The target is bacterial 2-iminobutanoate/2-iminopropanoate deaminase.

Target sequence: MSGTAPIDPSTGELVKGPVQAQVAQCLRNISAILTAAGSSLEKAVSATLIVADEEDFAGANEEWLKWFPQNPPARQGAKMPVRIADMKVSIAMIAEA

Starting nanobody, numbered sequentially along its chain: QVQLVESGGGLVQAGGSLRLSCAASGRISGTYFMGWFRQAPGKEREFVAVVDELGGFTDYAHSVKGRFTISRDNAKNTVYLQMNSLKPEDTAVYYCAVIVFDAVEGAYDYWGQGTQVTVSS

This is the structural model for those sequences.
């Protein structure tokens, strides 16, 4: 399962604000996709946390830990190769069915 | 590997329209975006437009918003850039790109060779 951009489904736009808000929106979007496919965030096995600026890894991790307090998926960090709009973070994830 | 082939560039008068195409071939694993970037002589490459893999999210550089429309044909794995109300300052080489975010392999990109767009006054 691939992750998604921090797009607010009610507005169709990228979530404004700090990187933590964008992480939360990415995970809400992933949760919705996984649930529709009969899975859940608890079944995540692998993830990549991708930031536009390296300084945002700490803030992104702060929000991530709120969503995965126990049994987190294997996770790596990456830097975006180019800037895409005002996106600060994206999350890619694989989960079991 | 992903290969990108752009087409549709050319010479057009100010106020005119062009439609660029970018056909992608190969397997893309992970979340990806397709988009257009451009580079005018003596300038850095700049973002123009992006669309996500399902076609639900699009965004544009401020300078082209309202004039350019990005769209996607998933059956042909092809992205289009409809350019209307063209201005001489839109003159540039336009590059198609795929930007991939993958849960295992991280983040990387693929680029086409570019297609020239020239807008005469």
């Amino acid at each position: 399962m691939s992750g998604t951009a921090p797009i607010d489904p009610s507005t169709g736009e990228l979530v404004k604000g700090p990187v933590q808000a964008q992480v939360a929106q990415c995970l809400r979007n992933i949760s919705a996709i996984l649930t529709a496919a009969g899975s859940s965030l608890e079944k995540a096995v692998s993830a990549t946390l991708i930031v536009a600026d390296e300084e945002d890894f700490a803030g992104a991790n702060e929000e991530w830990l709120k969503w995965f307090p126990q049994n987190p998926p294997a996770r790596q960090g990456a830097k975006m190769p180019v800037r895409i709009a005002d996106m600060k973070v994206s999350i890619a994830m694989i989960a079991e069915a | 590997q992903v290969q990108l082939v752009e087409s549709g560039g050319g010479l057009v008068q100010a106020g005119g329209s062009l439609r660029l195409s970018c056909a992608a071939s190969g397997r893309i694993s992970g979340t990806y975006f397709m988009g257009w970037f451009r580079q005018a002589p003596g300038k850095e490459r700049e973002f123009v437009a992006v669309v996500d893999e399902l076609g639900g999210f699009t965004d544009y550089a401020h300078s082209v918003k309202g004039r350019f429309t990005i769209s996607r044909d998933n059956a042909k794995n092809t992205v289009y850039l409809q350019m209307n109300s063209l201005k001489p300052e839109d003159t540039a080489v336009y590059y198609c790109a795929v930007i991939v975010f993958d849960a295992v392999e991280g983040a990387y990109d693929y680029w086409g060779q570019g297609t020239q767009v020239t807008v005469s006054s």

All structures and binding changes here are computed predictions, and none has been checked by experiment.

What does F57->V/A107->S do to the starting nanobody, our first parent?

Result: The mutant ranks lower. In the parent, F57 in CDR2 rests against target I7 and L14, while A107 in CDR3 only grazes the target. Valine may be too short to reach that hydrophobic pair, but the mutant cannot be placed reliably, and serine may share the blame.

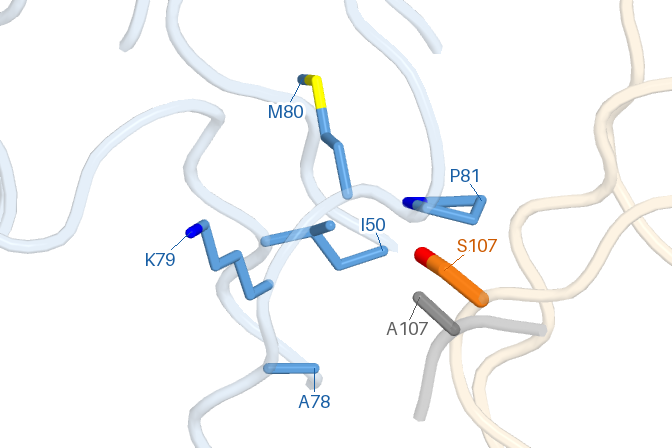
A107->S beside target I50 and A78 to P81, with the old side chain gray, the new one orange and target residues blue. Here and below, any dashes link polar atoms that lie close in one sampled model; some don't hold up in repeat predictions, and the text doesn't count them.

How does F57->R/F101->M fare?

Result: It is strongly disfavored by the calculation. The parent's F101, in CDR3, sits among target I50, M80, I84 and S90. No dependable complex emerges for the mutant, plausibly because two rigid rings on largely nonpolar surfaces give way to flexible chains, one of them charged.

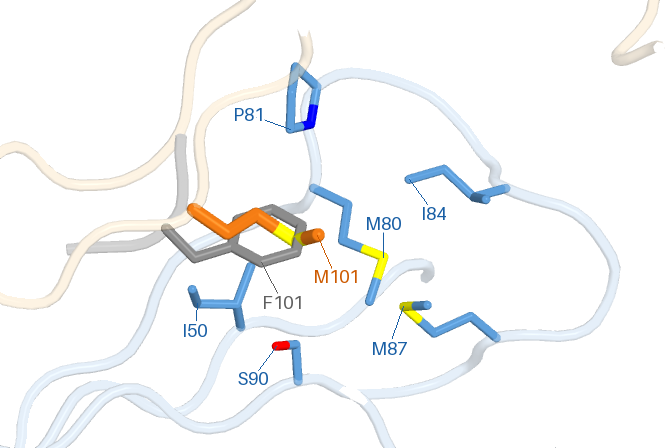
F101->M among target I50, M80, I84 and S90.

What about F33->L/F57->T?

Result: This pair is inferior by the score. The parent's F33, in CDR1, contacts target A5, I84 and M87. Both replacements are smaller and probably cover less hydrophobic surface, though their own contacts are uncertain.

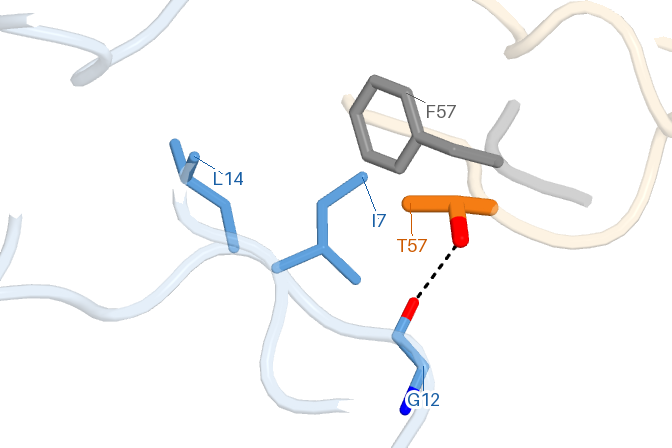
F57->T near target I7, G12 and L14.

What happens with E105->T/A107->P in CDR3?

Result: The modelled interface deteriorates. Neither original residue does more than brush the target, and the mutant's placement is unclear, so contacts offer little explanation. Proline might restrict the loop's backbone unhelpfully.

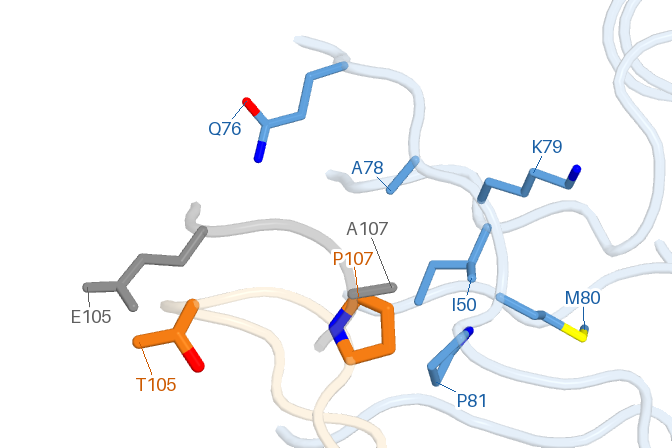
E105->T/A107->P with target I50, Q76 and A78 to P81.

Where does L54->S/V104->I land?

Result: It ranks about level, and the parent stays. Binder position 54, in CDR2, has no lasting target contact with either side chain. In CDR3, I104 keeps the backbone hydrogen bond to target Q76 and adds contact with target I94, without evident benefit.

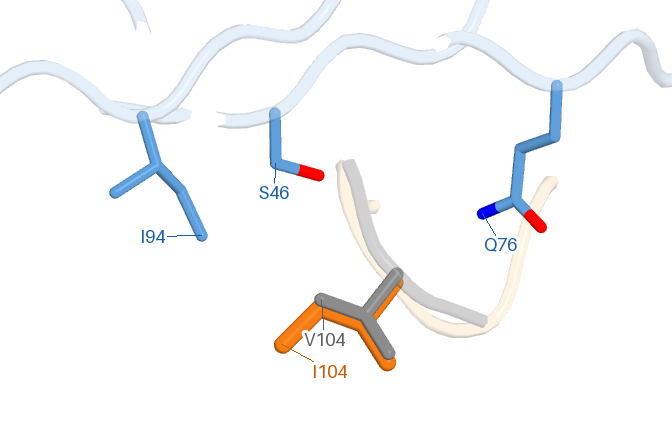
V104->I beside target S46, Q76 and I94.

What follows from Y108->W/D109->W?

Result: The mutant ranks far lower. These CDR3 positions lie by target P81, which the parent's D109 presses against and Y108 skims. Two tryptophans may be too bulky here, although there is no trustworthy pose to check.

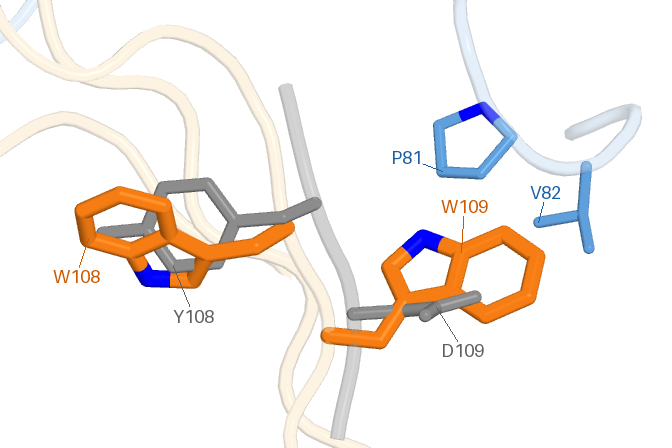
Y108->W/D109->W beside target P81 and V82.

And if two aspartates change, in D59->W/D109->V?

Result: The modelled interface improves, and this mutant becomes the parent. In CDR2, D59 leans only on target A85, whereas W59 spreads over target E13, L14 and D86 and hydrogen-bonds to the A85 backbone. The binder's V109 keeps target P81 and adds V82, a nonpolar pair that should suit valine better than a carboxylate. Some contacts disappear, including binder F101 with target M80. Either mutation, or both, could supply the gain.

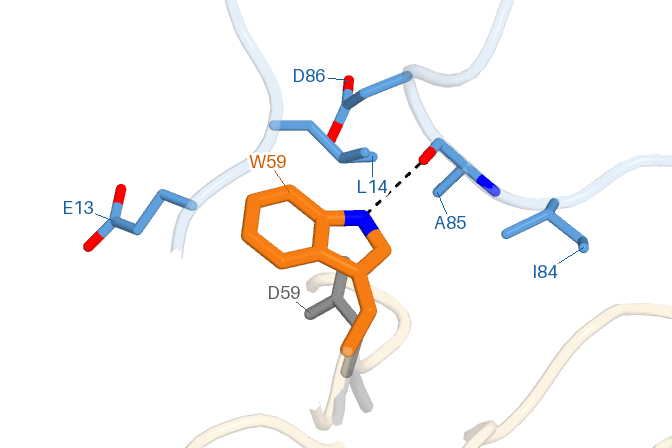
D59->W with target E13, L14, A85 and D86.

How does this parent respond to V104->I/V109->K?

Result: The calculation strongly disfavors the mutant and finds no convincing pose. Since I104 appeared earlier in a neutral pair, suspicion falls on lysine, which would bring a charge to the nonpolar target P81 and V82.

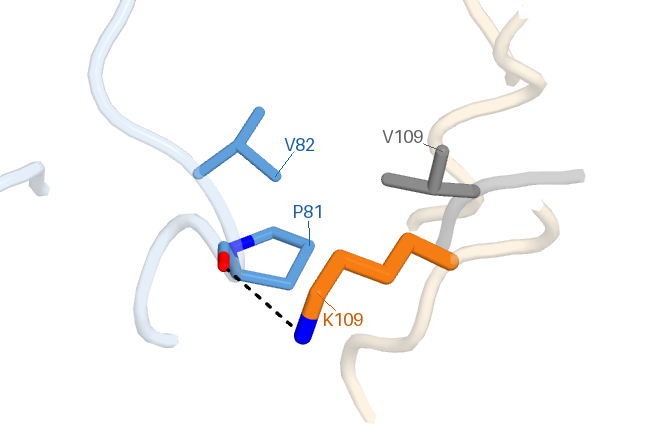
V109->K beside target P81 and V82.

What do two leucines, F101->L/Y108->L, bring?

Result: The mutant is far inferior by the score. The parent's F101 lies against target I50 and S90, while Y108 hardly reaches target P81. Leucine may not reproduce a ring's flat packing surface, but the new contacts cannot be established.

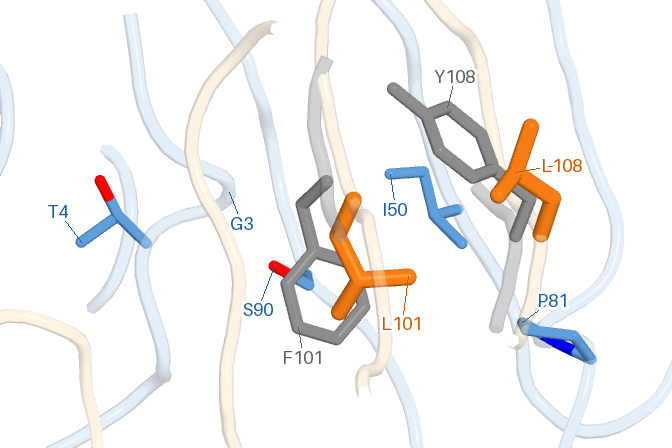
F101->L/Y108->L with target G3, I50, P81 and S90.

What of F57->Y/I99->F?

Result: The modelled interface deteriorates sharply. Tyrosine adds a hydroxyl near target I7 and L14, and phenylalanine enlarges a CDR3 residue already touching target V82. Unwelcome polarity or crowding could be responsible; the mutant's geometry is too uncertain to say.

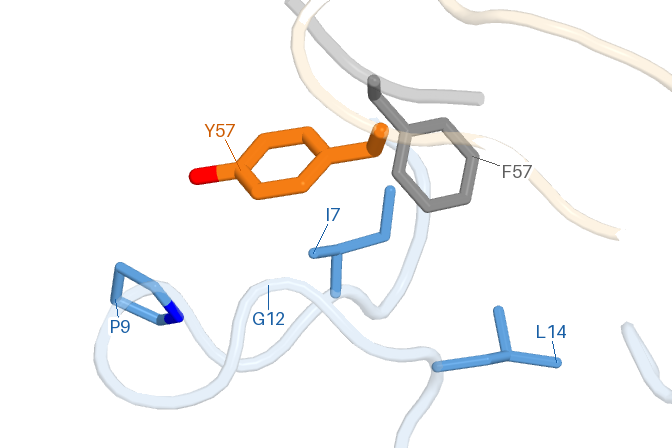
F57->Y near target I7, P9, G12 and L14.

How does G30->I/V104->T compare?

Result: It ranks higher, and both mutations are carried forward. Binder position 30, in CDR1, makes no persistent contact before or after, and T104 retains the backbone bond to target Q76, so direct contacts do not explain the gain. Elsewhere, binder F101 gains a backbone hydrogen bond with target G3 and binder T31 engages target S2, while binder F33 leaves target I84 and M87. The loops may be settling differently.

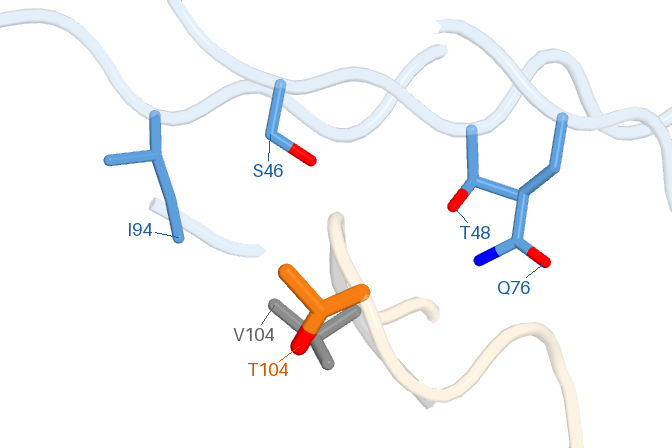
V104->T beside target S46, T48, Q76 and I94.

What is the effect of F57->I/Y108->F?

Result: This mutant ranks far below its parent. The F57 ring spans target A5, I7 and L14, but isoleucine reaches only I7. Binder W59 also loses its bond to target A85 and its packing with D86. Binder position 108 remains peripheral, making the missing ring at 57 the likelier cause.

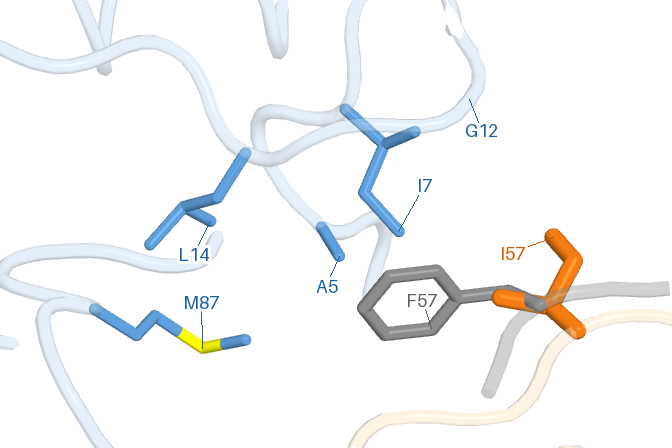
F57->I with target A5, I7 and L14.

And F57->Y/F101->K?

Result: By the score, it is much inferior. The parent's F101 nestles against target G3, I50 and S90, where lysine would find no countercharge. That reading is tentative, since the mutant has no reliable pose and also alters binder position 57.

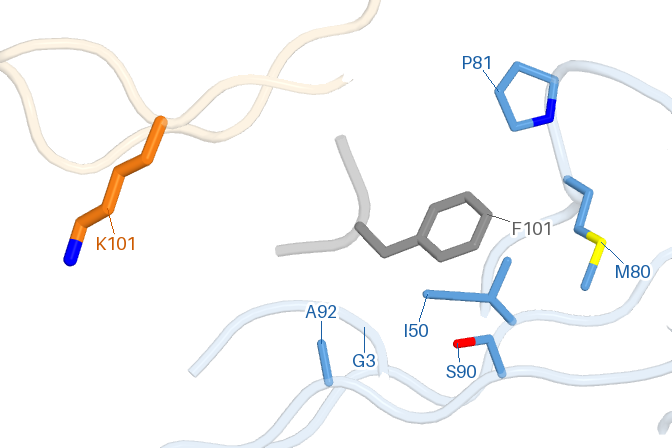
F101->K, laid onto the parent's pose, near target G3, I50, M80 and S90.

Suppose one ring goes and another arrives, with F33->N/D52->F?

Result: The calculation favors this mutant, which becomes the parent. By now F33 only skims target G3 and A5, and N33 is similarly marginal. In CDR2, D52 has no stable target contact, whereas F52 meets target A5, I7 and M87. Binder L54 picks up target T4 and I33, and binder F57 adds target P9, although contacts with target S2 and I84 are lost. The new hydrophobic packing probably helps, but neither mutation is tested alone.

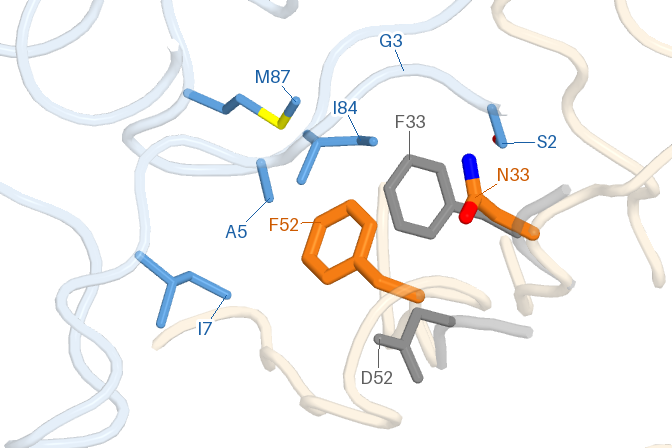
F33->N/D52->F with target S2, A5, I7 and M87.

What comes of W59->N/V109->Y?

Result: It ranks lower. N59 preserves the contact with target L14 and the bond to the A85 backbone, but gives up target E13 and D86. Y109 retains target P81 and V82 and adds a hydrogen bond to the V82 backbone, while binder L54 and I99 lose packing. The extra bond apparently cannot offset these losses.

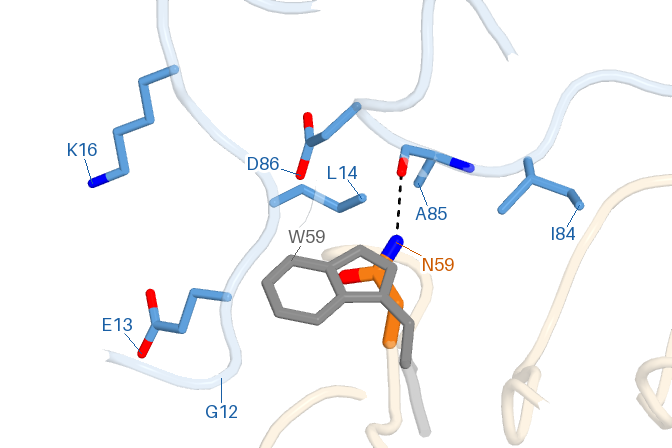
W59->N near target E13, L14, A85 and D86.

How does CDR3 take D102->T/A103->G?

Result: The modelled interface deteriorates, so the parent stands. T102 loses the backbone hydrogen bond to target T48. G103 still makes backbone bonds, to target T48 and Q76 instead of S46 and T48, but lacks alanine's packing against target A92, M93 and I94. Losing that methyl group may both leave a gap and loosen the loop.

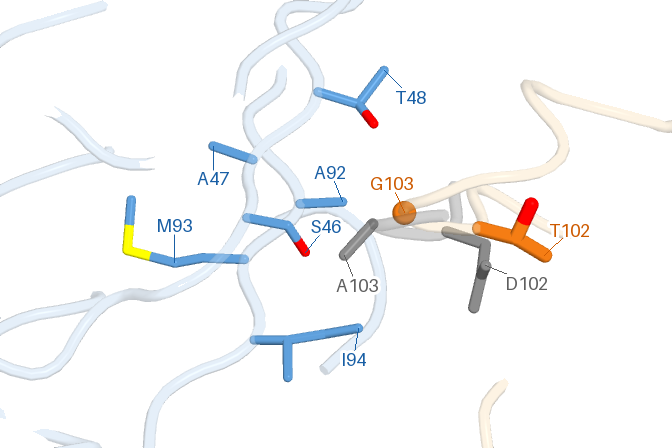
D102->T/A103->G beside target S46, T48 and A92 to I94.

The best design carries G30->I/F33->N/D52->F/D59->W/V104->T/D109->V. It ranks far higher than the start, and its interface is predicted with confidence.

Its sequence: QVQLVESGGGLVQAGGSLRLSCAASGRISITYNMGWFRQAPGKEREFVAVVFELGGFTWYAHSVKGRFTISRDNAKNTVYLQMNSLKPEDTAVYYCAVIVFDATEGAYVYWGQGTQVTVSS

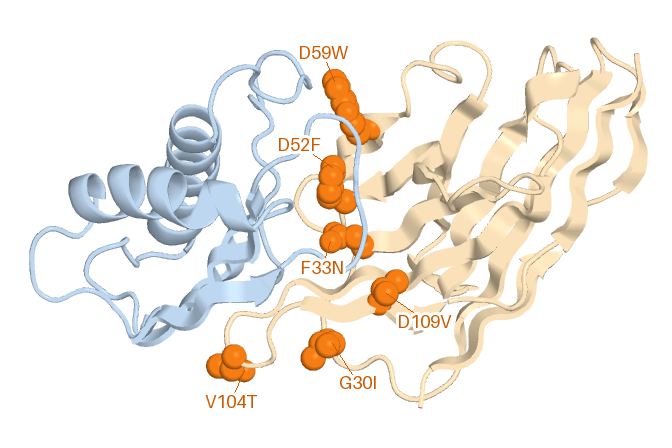
The final complex, with the target pale blue, the binder pale orange and the mutated side chains as orange spheres.

So what does this target want? Because mutations come in pairs, single-position preferences are inferences. The predictions favor an aromatic CDR2: F52 against target A5, I7 and M87, F57 against target I7, P9 and G12, and W59 across target E13 and L14, with hydrogen bonds to A85 and D86.

In CDR3, they favor phenylalanine at 101 beside target I50 and S90, backbone hydrogen bonds from binder 102 to 104 to the target's strands, and alanine at 103 against target A92 to I94. A compact nonpolar residue at binder 109 suits target P81 and V82, with binder I99 and framework F37 and W111 also surrounding V82.

The predictions argue against replacing binder F57 or F101, even conservatively, shrinking W59 or A103, putting proline at 107, or placing lysine or a bulky ring at 109.